# A minibinder against a helical face of deoxyribose-phosphate aldolase

The target was deoxyribose-phosphate aldolase: MNKAKLIDHTLLKPDSTKEQIDTIINEAKAYQFKSVCVNPTHVQYASEQLKGTDVLVCTVIGFPLGATTTAVKSYETKDAINNGAQEIDMVINIGALKDGRFDEVQNDIEAVVQAANGKTVKVIIETVLLTEKEKIKACQLSEAAGAHFVKTSTGFAGGGATVEDVKLMKDTVGDRLEVKASGGVRNLEDFNNMIEAGATRIGASAGVQIIQGLESNTDY

The starting design was a 68-residue minibinder: QPPTVEDVPALYEKYKKEYGPKVAGVFAAALNQYLKNGSEDAYKRFLASVSPETAEKMAKAFREFVNQ

Predicted complex (target, then binder):
């Protein structure tokens, strides 16, 4: 498989300009990345610019905190799909998970899955904030809710993907869901380590550097 | 040897320096479409989207790439 087709080429900084979004879009066209991953306000523009290409538009929901209401996450998802999003990366309700309010966590994910109307949903569990037992439970609730991926990190909570967490998540969901590793994947070695651990998608701002075998100093 | 999609990033980087990332990116997308299915639709739209001078130079680049 072309390594570029495992990369969601990402720009999620709140101060992203149209010029910076254009750069990500045009790199994705040239390198044949799987997707561009951008904030919802950029989805329509990215969809227009990627029309006729194989590059998908991915966006984020309830991002980065996961702490908005289920109704708002559902609406945000529907809006993003209407604007051309083809993949949805939502953030789990982390506080509800830690409180053991598992039905609420699952219902929150289910609402986003339904709103995505058959499009891929990846659930960001924010591994840096979770214990091992909580990581396992979050993955199980994501599976039960009908999600397609479990994803490690937003990149905004002070930690990123680890080989240990990717292995744990993959062991938990088996072949039934896929795993996306994100946060801190900066070079080809990091990329290869995450794939070996069981990831089938990588979220990275350093996609070009990864493909070129170079180094990046980015946080995401 | 015939060109492949793996040759396209190098052309993108070359023409990004000369024409900027947007022109280079749309050209790269047109090359990738052609290599996958033989369609010149994206290429023709690309040529129509740039100045006549740029279109002439990029048409030469396309022919050289395809015929290498």
């Amino acid at each position: 498989m072309n390594k570029a087709k495992l990369i969601d080429h990402t720009l999620l900084k709140p101060d992203s300009t149209k010029e910076q979004i254009d750069t990500i879009i045009n790199e994705a066209k040239a390198y044949q990345f799987k997707s561009v991953c951008v904030n919802p306000t950029h989805v329509q523009y990215a969809s227009e610019q990627l029309k006729g290409t194989d590059v998908l538009v991915c966006t984020v929901i309830g991002f980065p905190l996961g702490a908005t209401t289920t109704a708002v996450k559902s609406y945000e998802t529907k809006d993003a799909i209407n604007n051309g999003a083809q993949e949805i990366d939502m953030v789990i309700n982390i506080g509800a998970l830690k409180d053991g309010r598992f039905d609420e966590v699952q219902n929150d994910i289910e609402a986003v899955v339904q709103a995505a109307n058959g499009k891929t949903v990846k659930v960001i569990i924010e591994t840096v904030l979770l214990t091992e037992k909580e990581k396992i439970k979050a993955c199980q609730l994501s599976e039960a809710a009908g999600a397609h991926f479990v994803k490690t990190s937003t990149g905004f909570a002070g930690g990123g993907a680890t080989v240990e967490d990717v292995k744990l998540m993959k062991d938990t969901v088996g072949d039934r869901l896929e795993v996306k590793a994100s946060g801190g994947v900066r070079n080809l070695e990091d990329f290869n380590n995450m794939i070996e651990a069981g990831a089938t998608r990588i979220g990275a701002s350093a996609g070009v550097q990864i493909i070129q075998g170079l180094e990046s100093n980015t946080d995401y | 040897q015939p060109p492949t999609v793996e040759d396209v990033p190098a052309l993108y980087e070359k023409y990004k320096k000369e024409y900027g990332p947007k022109v280079a990116g749309v050209f790269a997308a047109a090359l990738n479409q052609y290599l996958k299915n033989g369609s010149e639709d994206a290429y023709k739209r690309f040529l129509a989207s740039v100045s006549p001078e740029t279109a002439e130079k990029m048409a030469k680049a396309f022919r050289e790439f395809v015929n290498q």

The site centred on the target helix bearing N26, E27, K29, A30 and Y31, with Q32 and D54 in nearby loops. From the binder's first helix, P9 and E13 met target Y31, while Y12 lay across target N26, E27 and A30. Its second helix set A28, A29, N32 and K36 against target K29, A30, Q32 and D54.

All structures and outcomes were computed, and none was confirmed by experiment. Each trial edited the best binder so far, called the template.

## The second helix and target K29

Trial 1 introduced V8→A/N32→D/Q33→R, and the predicted outcome was a loss of affinity. Binder N32 had hydrogen-bonded to the backbone of target K29 and rested against target Q32, whereas the other edited residues only grazed the surface. The variant could not be placed reliably. Aspartate lacks asparagine's hydrogen-bond donor, which may have contributed.

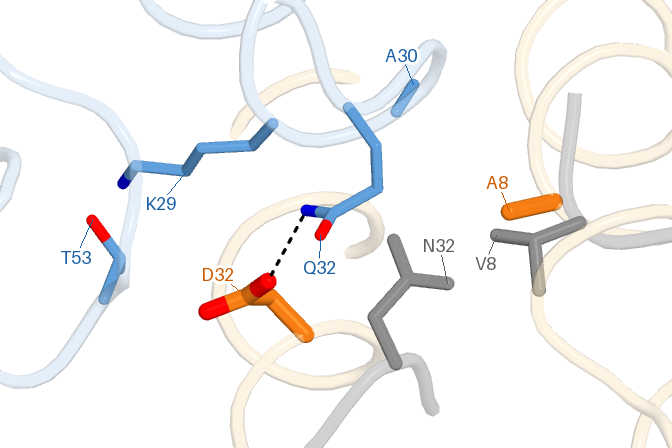
N32→D and V8→A near target K29, A30, Q32 and T53, with old side chains gray, new ones orange and target residues blue. Here and below, any dashes link polar atoms that lie close in one sampled model; the discussion ignores those that don't recur across predictions.

For P21→A/V23→D/N32→T, in trial 2, binding was expected to fall. Binder P21 had brushed target T23 and N26, and V23 had no lasting partner. No dependable complex emerged; removal of the N32 amide was again a possible, unisolated cause.

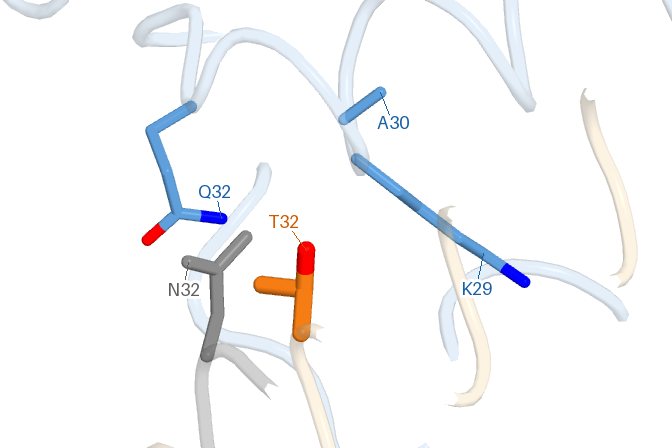
N32→T beside target K29, A30 and Q32.

Once V26→D was introduced in trial 3, the design became a much tighter binder in the prediction. Valine had only skimmed target N26 and K29, but aspartate formed a salt bridge with that lysine. The gain probably came from giving a nearly idle position a real partner. This variant became the template.

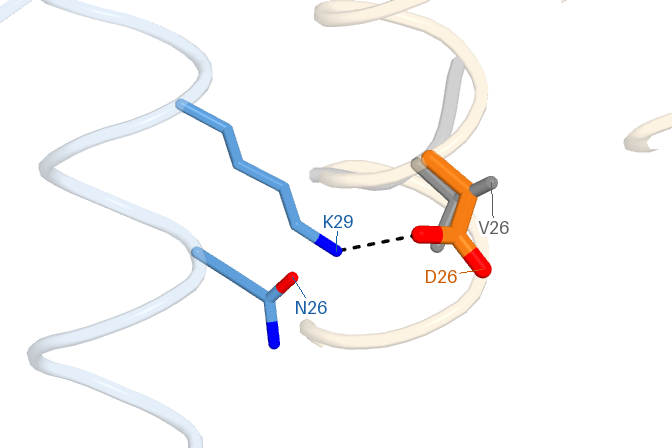
V26→D beside target N26 and K29.

## Target Y31 and the flanks of K29

In trial 4, P9→A/K22→S had a negative predicted binding outlook. Binder A9 still lay against target Y31, while S22 kept lysine's faint contact with target N26 but not with Q49. Elsewhere, binder Y12 left target E27. A new hydrogen bond from binder N32 to the target A30 backbone, and packing of binder K36 against target D54, evidently did not compensate.

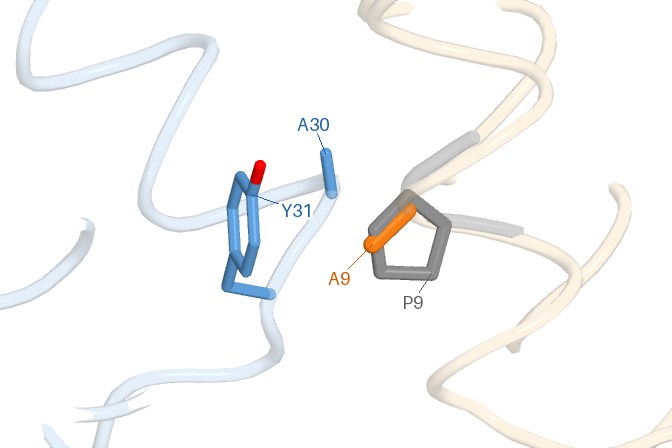
P9→A beside target A30 and Y31.

Modelling of trial 5 suggested that P9→D/K22→L/D26→Y greatly loosened binding. The edits removed the aspartate paired with target K29 and put a charge where proline had met target Y31. Either could have been costly, but the variant had no trustworthy placement from which to judge.

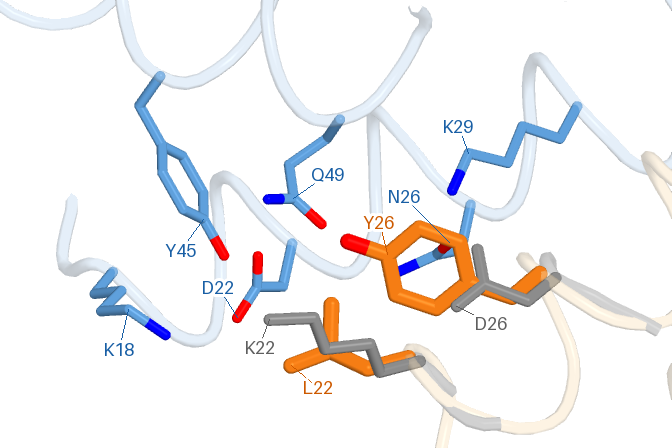
D26→Y and K22→L, laid onto the template's pose, with target K18, D22, N26, K29, Y45 and Q49.

Relative to the template, P9→A/Q33→D in trial 6 made the predicted interaction much weaker. Alanine again preserved the contact with target Y31, and binder position 33 lost only a glancing touch on target G52. These small changes did not explain so large a drop.

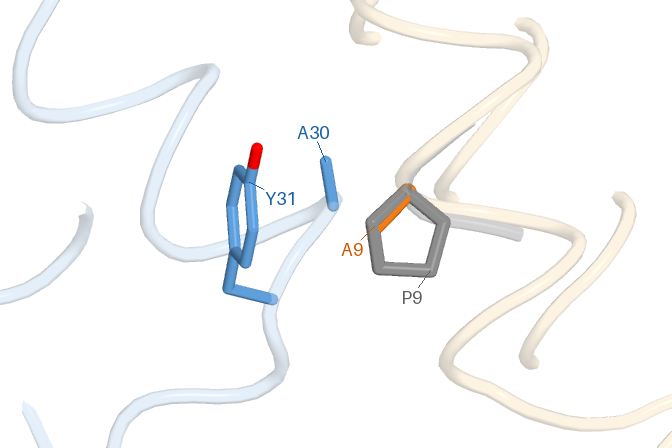
P9→A with target A30 and Y31.

Trial 7 combined G25→D/D26→Y/N32→S, with a large predicted loss of affinity. No credible arrangement was found. The side chains that had made the salt bridge and backbone hydrogen bond to target K29 were both gone, and aspartate may have crowded the spot where binder G25 approached target N26 and K29.

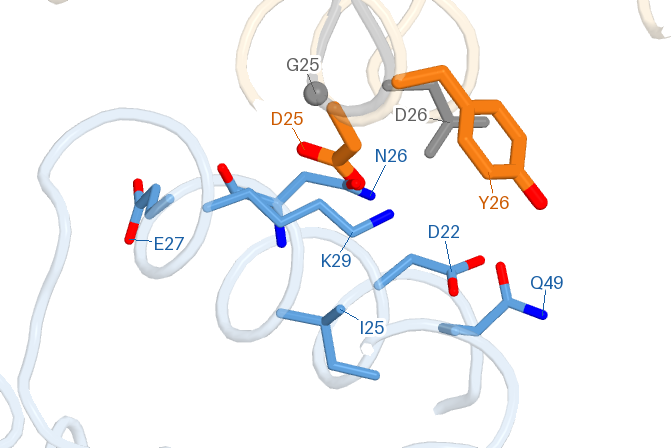
G25→D and D26→Y, laid onto the template's pose, with target D22, I25, N26, E27, K29 and Q49.

For V5→Y/K22→S/D26→W, in trial 8, binding was expected to rise. Binder Y5 settled against target Q32, which valine had scarcely reached, and S22 merely brushed target N26. Binder W26 exchanged the salt bridge for packing against target K29 and Q49. A broad indole can cover the aliphatic parts of such side chains, plausibly offering another way to engage the lysine, although no edit was isolated. All three were carried forward.

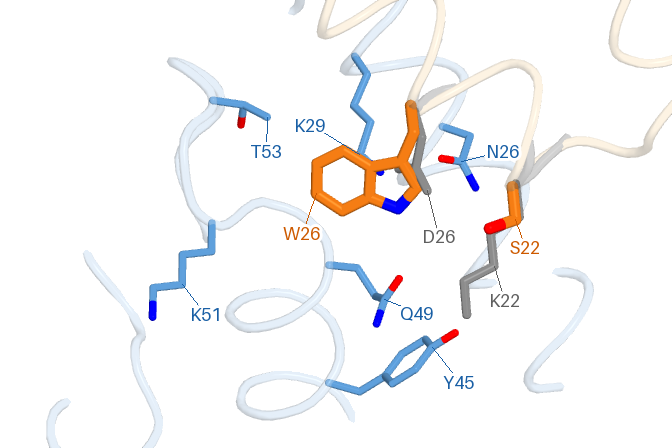
D26→W and K22→S among target N26, K29, Y45, Q49, K51 and T53.

## The first helix and binder position 22

Once P9→S was introduced in trial 9, the design became a far weaker binder in the model. Serine still touched target Y31, so the contacts left the loss unexplained. Proline's rigid, nonpolar ring may suit the aromatic surface or set the local helix geometry, consistent with the earlier alanine and aspartate variants.

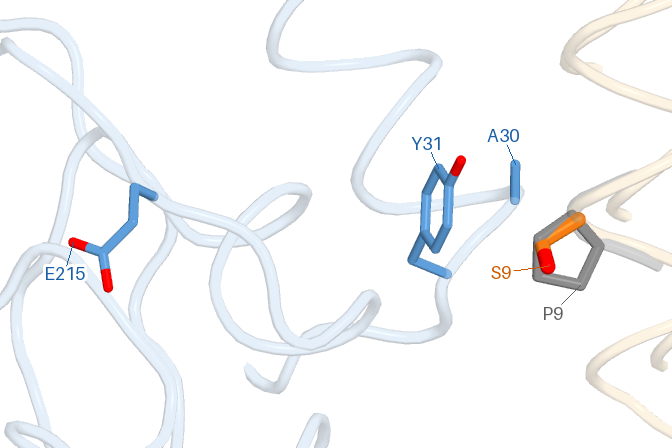
P9→S near target A30, Y31 and E215.

In trial 10, P9→M/S22→H/N32→Q had a strongly negative computed binding outlook. The variant's position on the target was uncertain. Methionine kept binder position 9 nonpolar and glutamine kept an amide at 32, hinting that shape and reach mattered too, though histidine may have shared the blame.

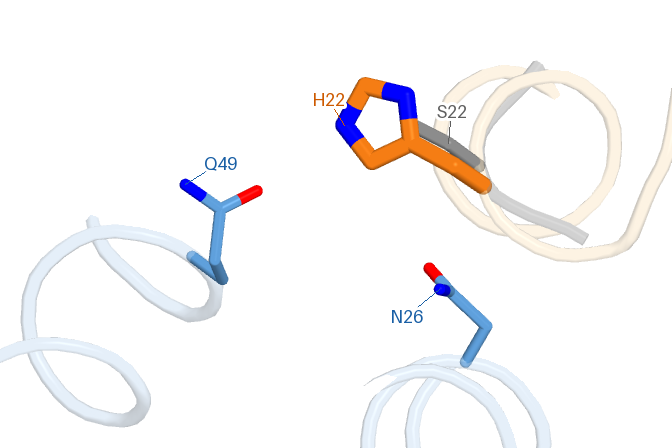
S22→H, laid onto the template's pose, with target N26 and Q49.

Modelling of trial 11 suggested that Y12→I sharply loosened binding. The tyrosine had spanned target N26, E27 and A30, and without it no reliable complex was obtained. The shorter, branched isoleucine probably could not cover the same stretch of helix.

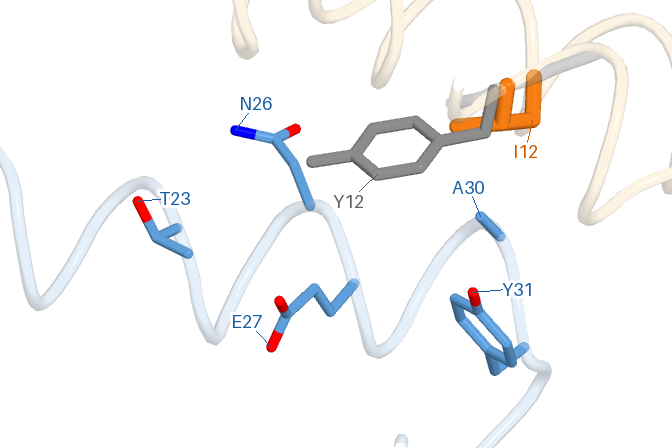
Y12→I, laid onto the template's pose, with target T23, N26, E27, A30 and Y31.

Relative to the template, E13→Y/S22→K in trial 12 made the predicted interaction stronger. Binder Y13 replaced a hydrogen bond to target Y31 with packing against it. The restored binder K22 now lay along target D22 and hydrogen-bonded to target Y45. Together these apparently outweighed the like charge of nearby target K18 and the lost contact between binder Y12 and target E27. Both edits entered the template.

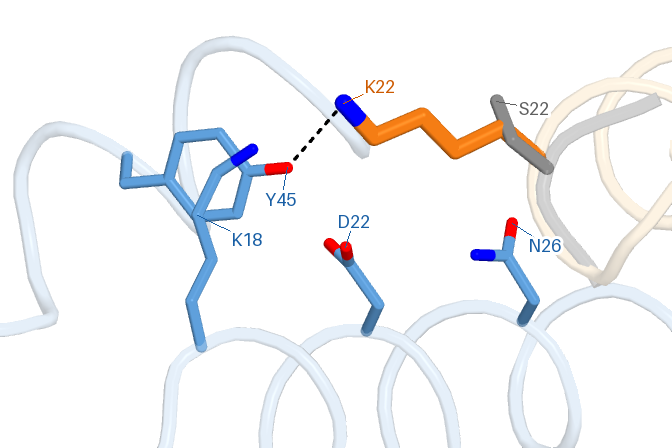
S22→K among target K18, D22, N26 and Y45.

## Along the target helix from E19 to Y31

Trial 13 tested P21→Y, and the predicted outcome was a loss of affinity. In this template, proline rested on target N26 and hydrogen-bonded to it through the binder backbone. Tyrosine spread over target E19, D22 and N26 and hydrogen-bonded to D22 instead. The wider contact perhaps failed to repay the loss of the backbone bond or of proline's rigidity.

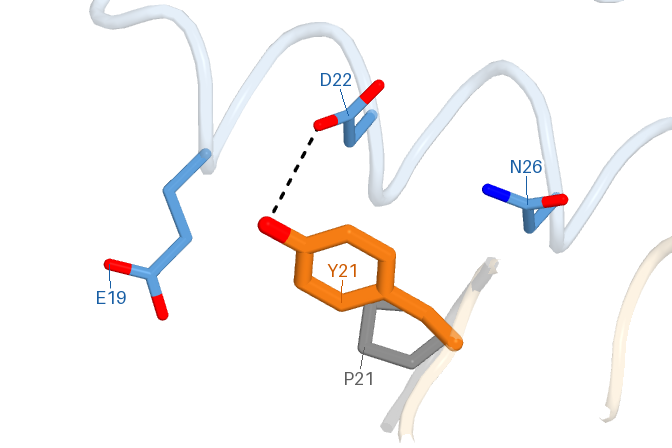
P21→Y beside target E19, D22 and N26.

For Y12→A/A29→L/N32→A, in trial 14, binding was expected to fall steeply. The alanines removed the ring covering target N26 and A30 and the amide bonded to target K29, while leucine added bulk where binder A29 had fitted against that lysine. The variant could not be positioned with confidence, and these effects could not be separated.

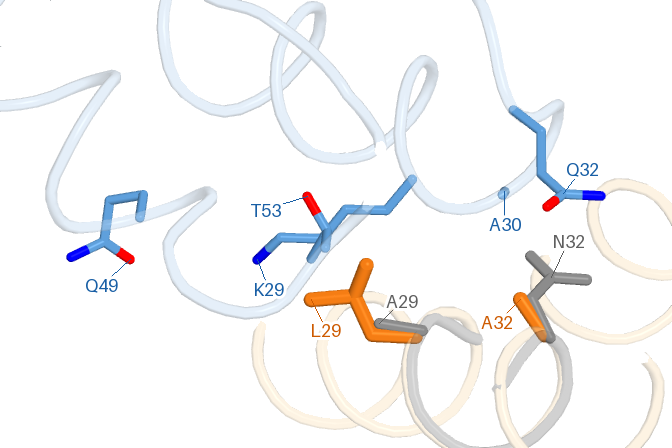
N32→A and A29→L, laid onto the template's pose, with target K29, A30, Q32, Q49 and T53.

Once Y13→N/W26→Y was introduced in trial 15, the design became a much weaker binder in the prediction. Binder N13 hydrogen-bonded to target Y31 in place of packing, and Y26 only grazed target N26 and K29, losing tryptophan's contact with Q49. Binder P21 also stopped packing against target N26. Reduced surface coverage was a plausible cause.

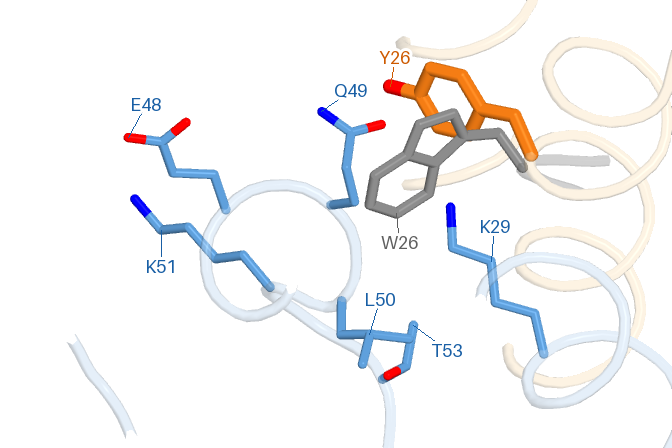
W26→Y near target K29, E48, Q49, L50, K51 and T53.

## The interface as a whole

The best design came from trial 12 and was predicted to bind far better than the start, differing from it by V5→Y/E13→Y/V26→W: QPPTYEDVPALYYKYKKEYGPKVAGWFAAALNQYLKNGSEDAYKRFLASVSPETAEKMAKAFREFVNQ

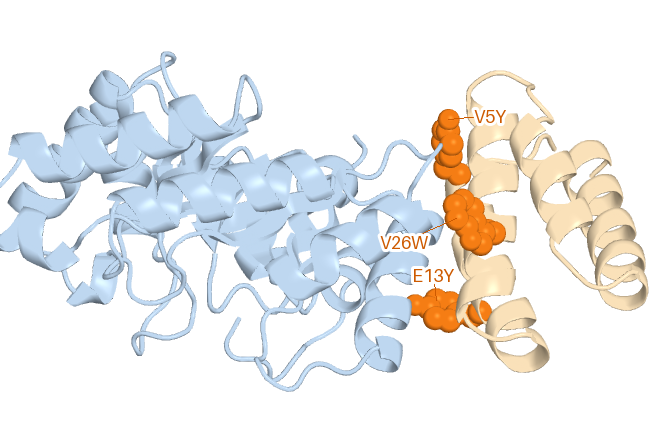
The final complex, with the target pale blue, the binder pale orange and the side chains changed by V5→Y/E13→Y/V26→W as orange spheres.

On the binder's first helix, the predictions favored rings: Y5 against target Q32, P9 and Y13 against target Y31, and Y12 across target N26 and A30. Single edits supported P9 and Y12, whereas Y5 and Y13 were tested only in combination.

On the second helix, they favored a residue at position 26 that engaged target K29, either aspartate through charge or tryptophan through packing that extended to target Q49. They also favored binder P21 at target N26 and, on evidence from combined edits, binder K22 reaching target D22 and Y45 and the short N32 amide at the target K29 backbone. The small binder residues A28 and A29, and a salt bridge from binder K36 to target D54, completed the interface without being tested singly.

The predictions argued against serine at binder position 9, isoleucine at 12 and tyrosine at 21. Every variant that replaced binder P9 or N32, or put tyrosine at 26, also fared worse than its template.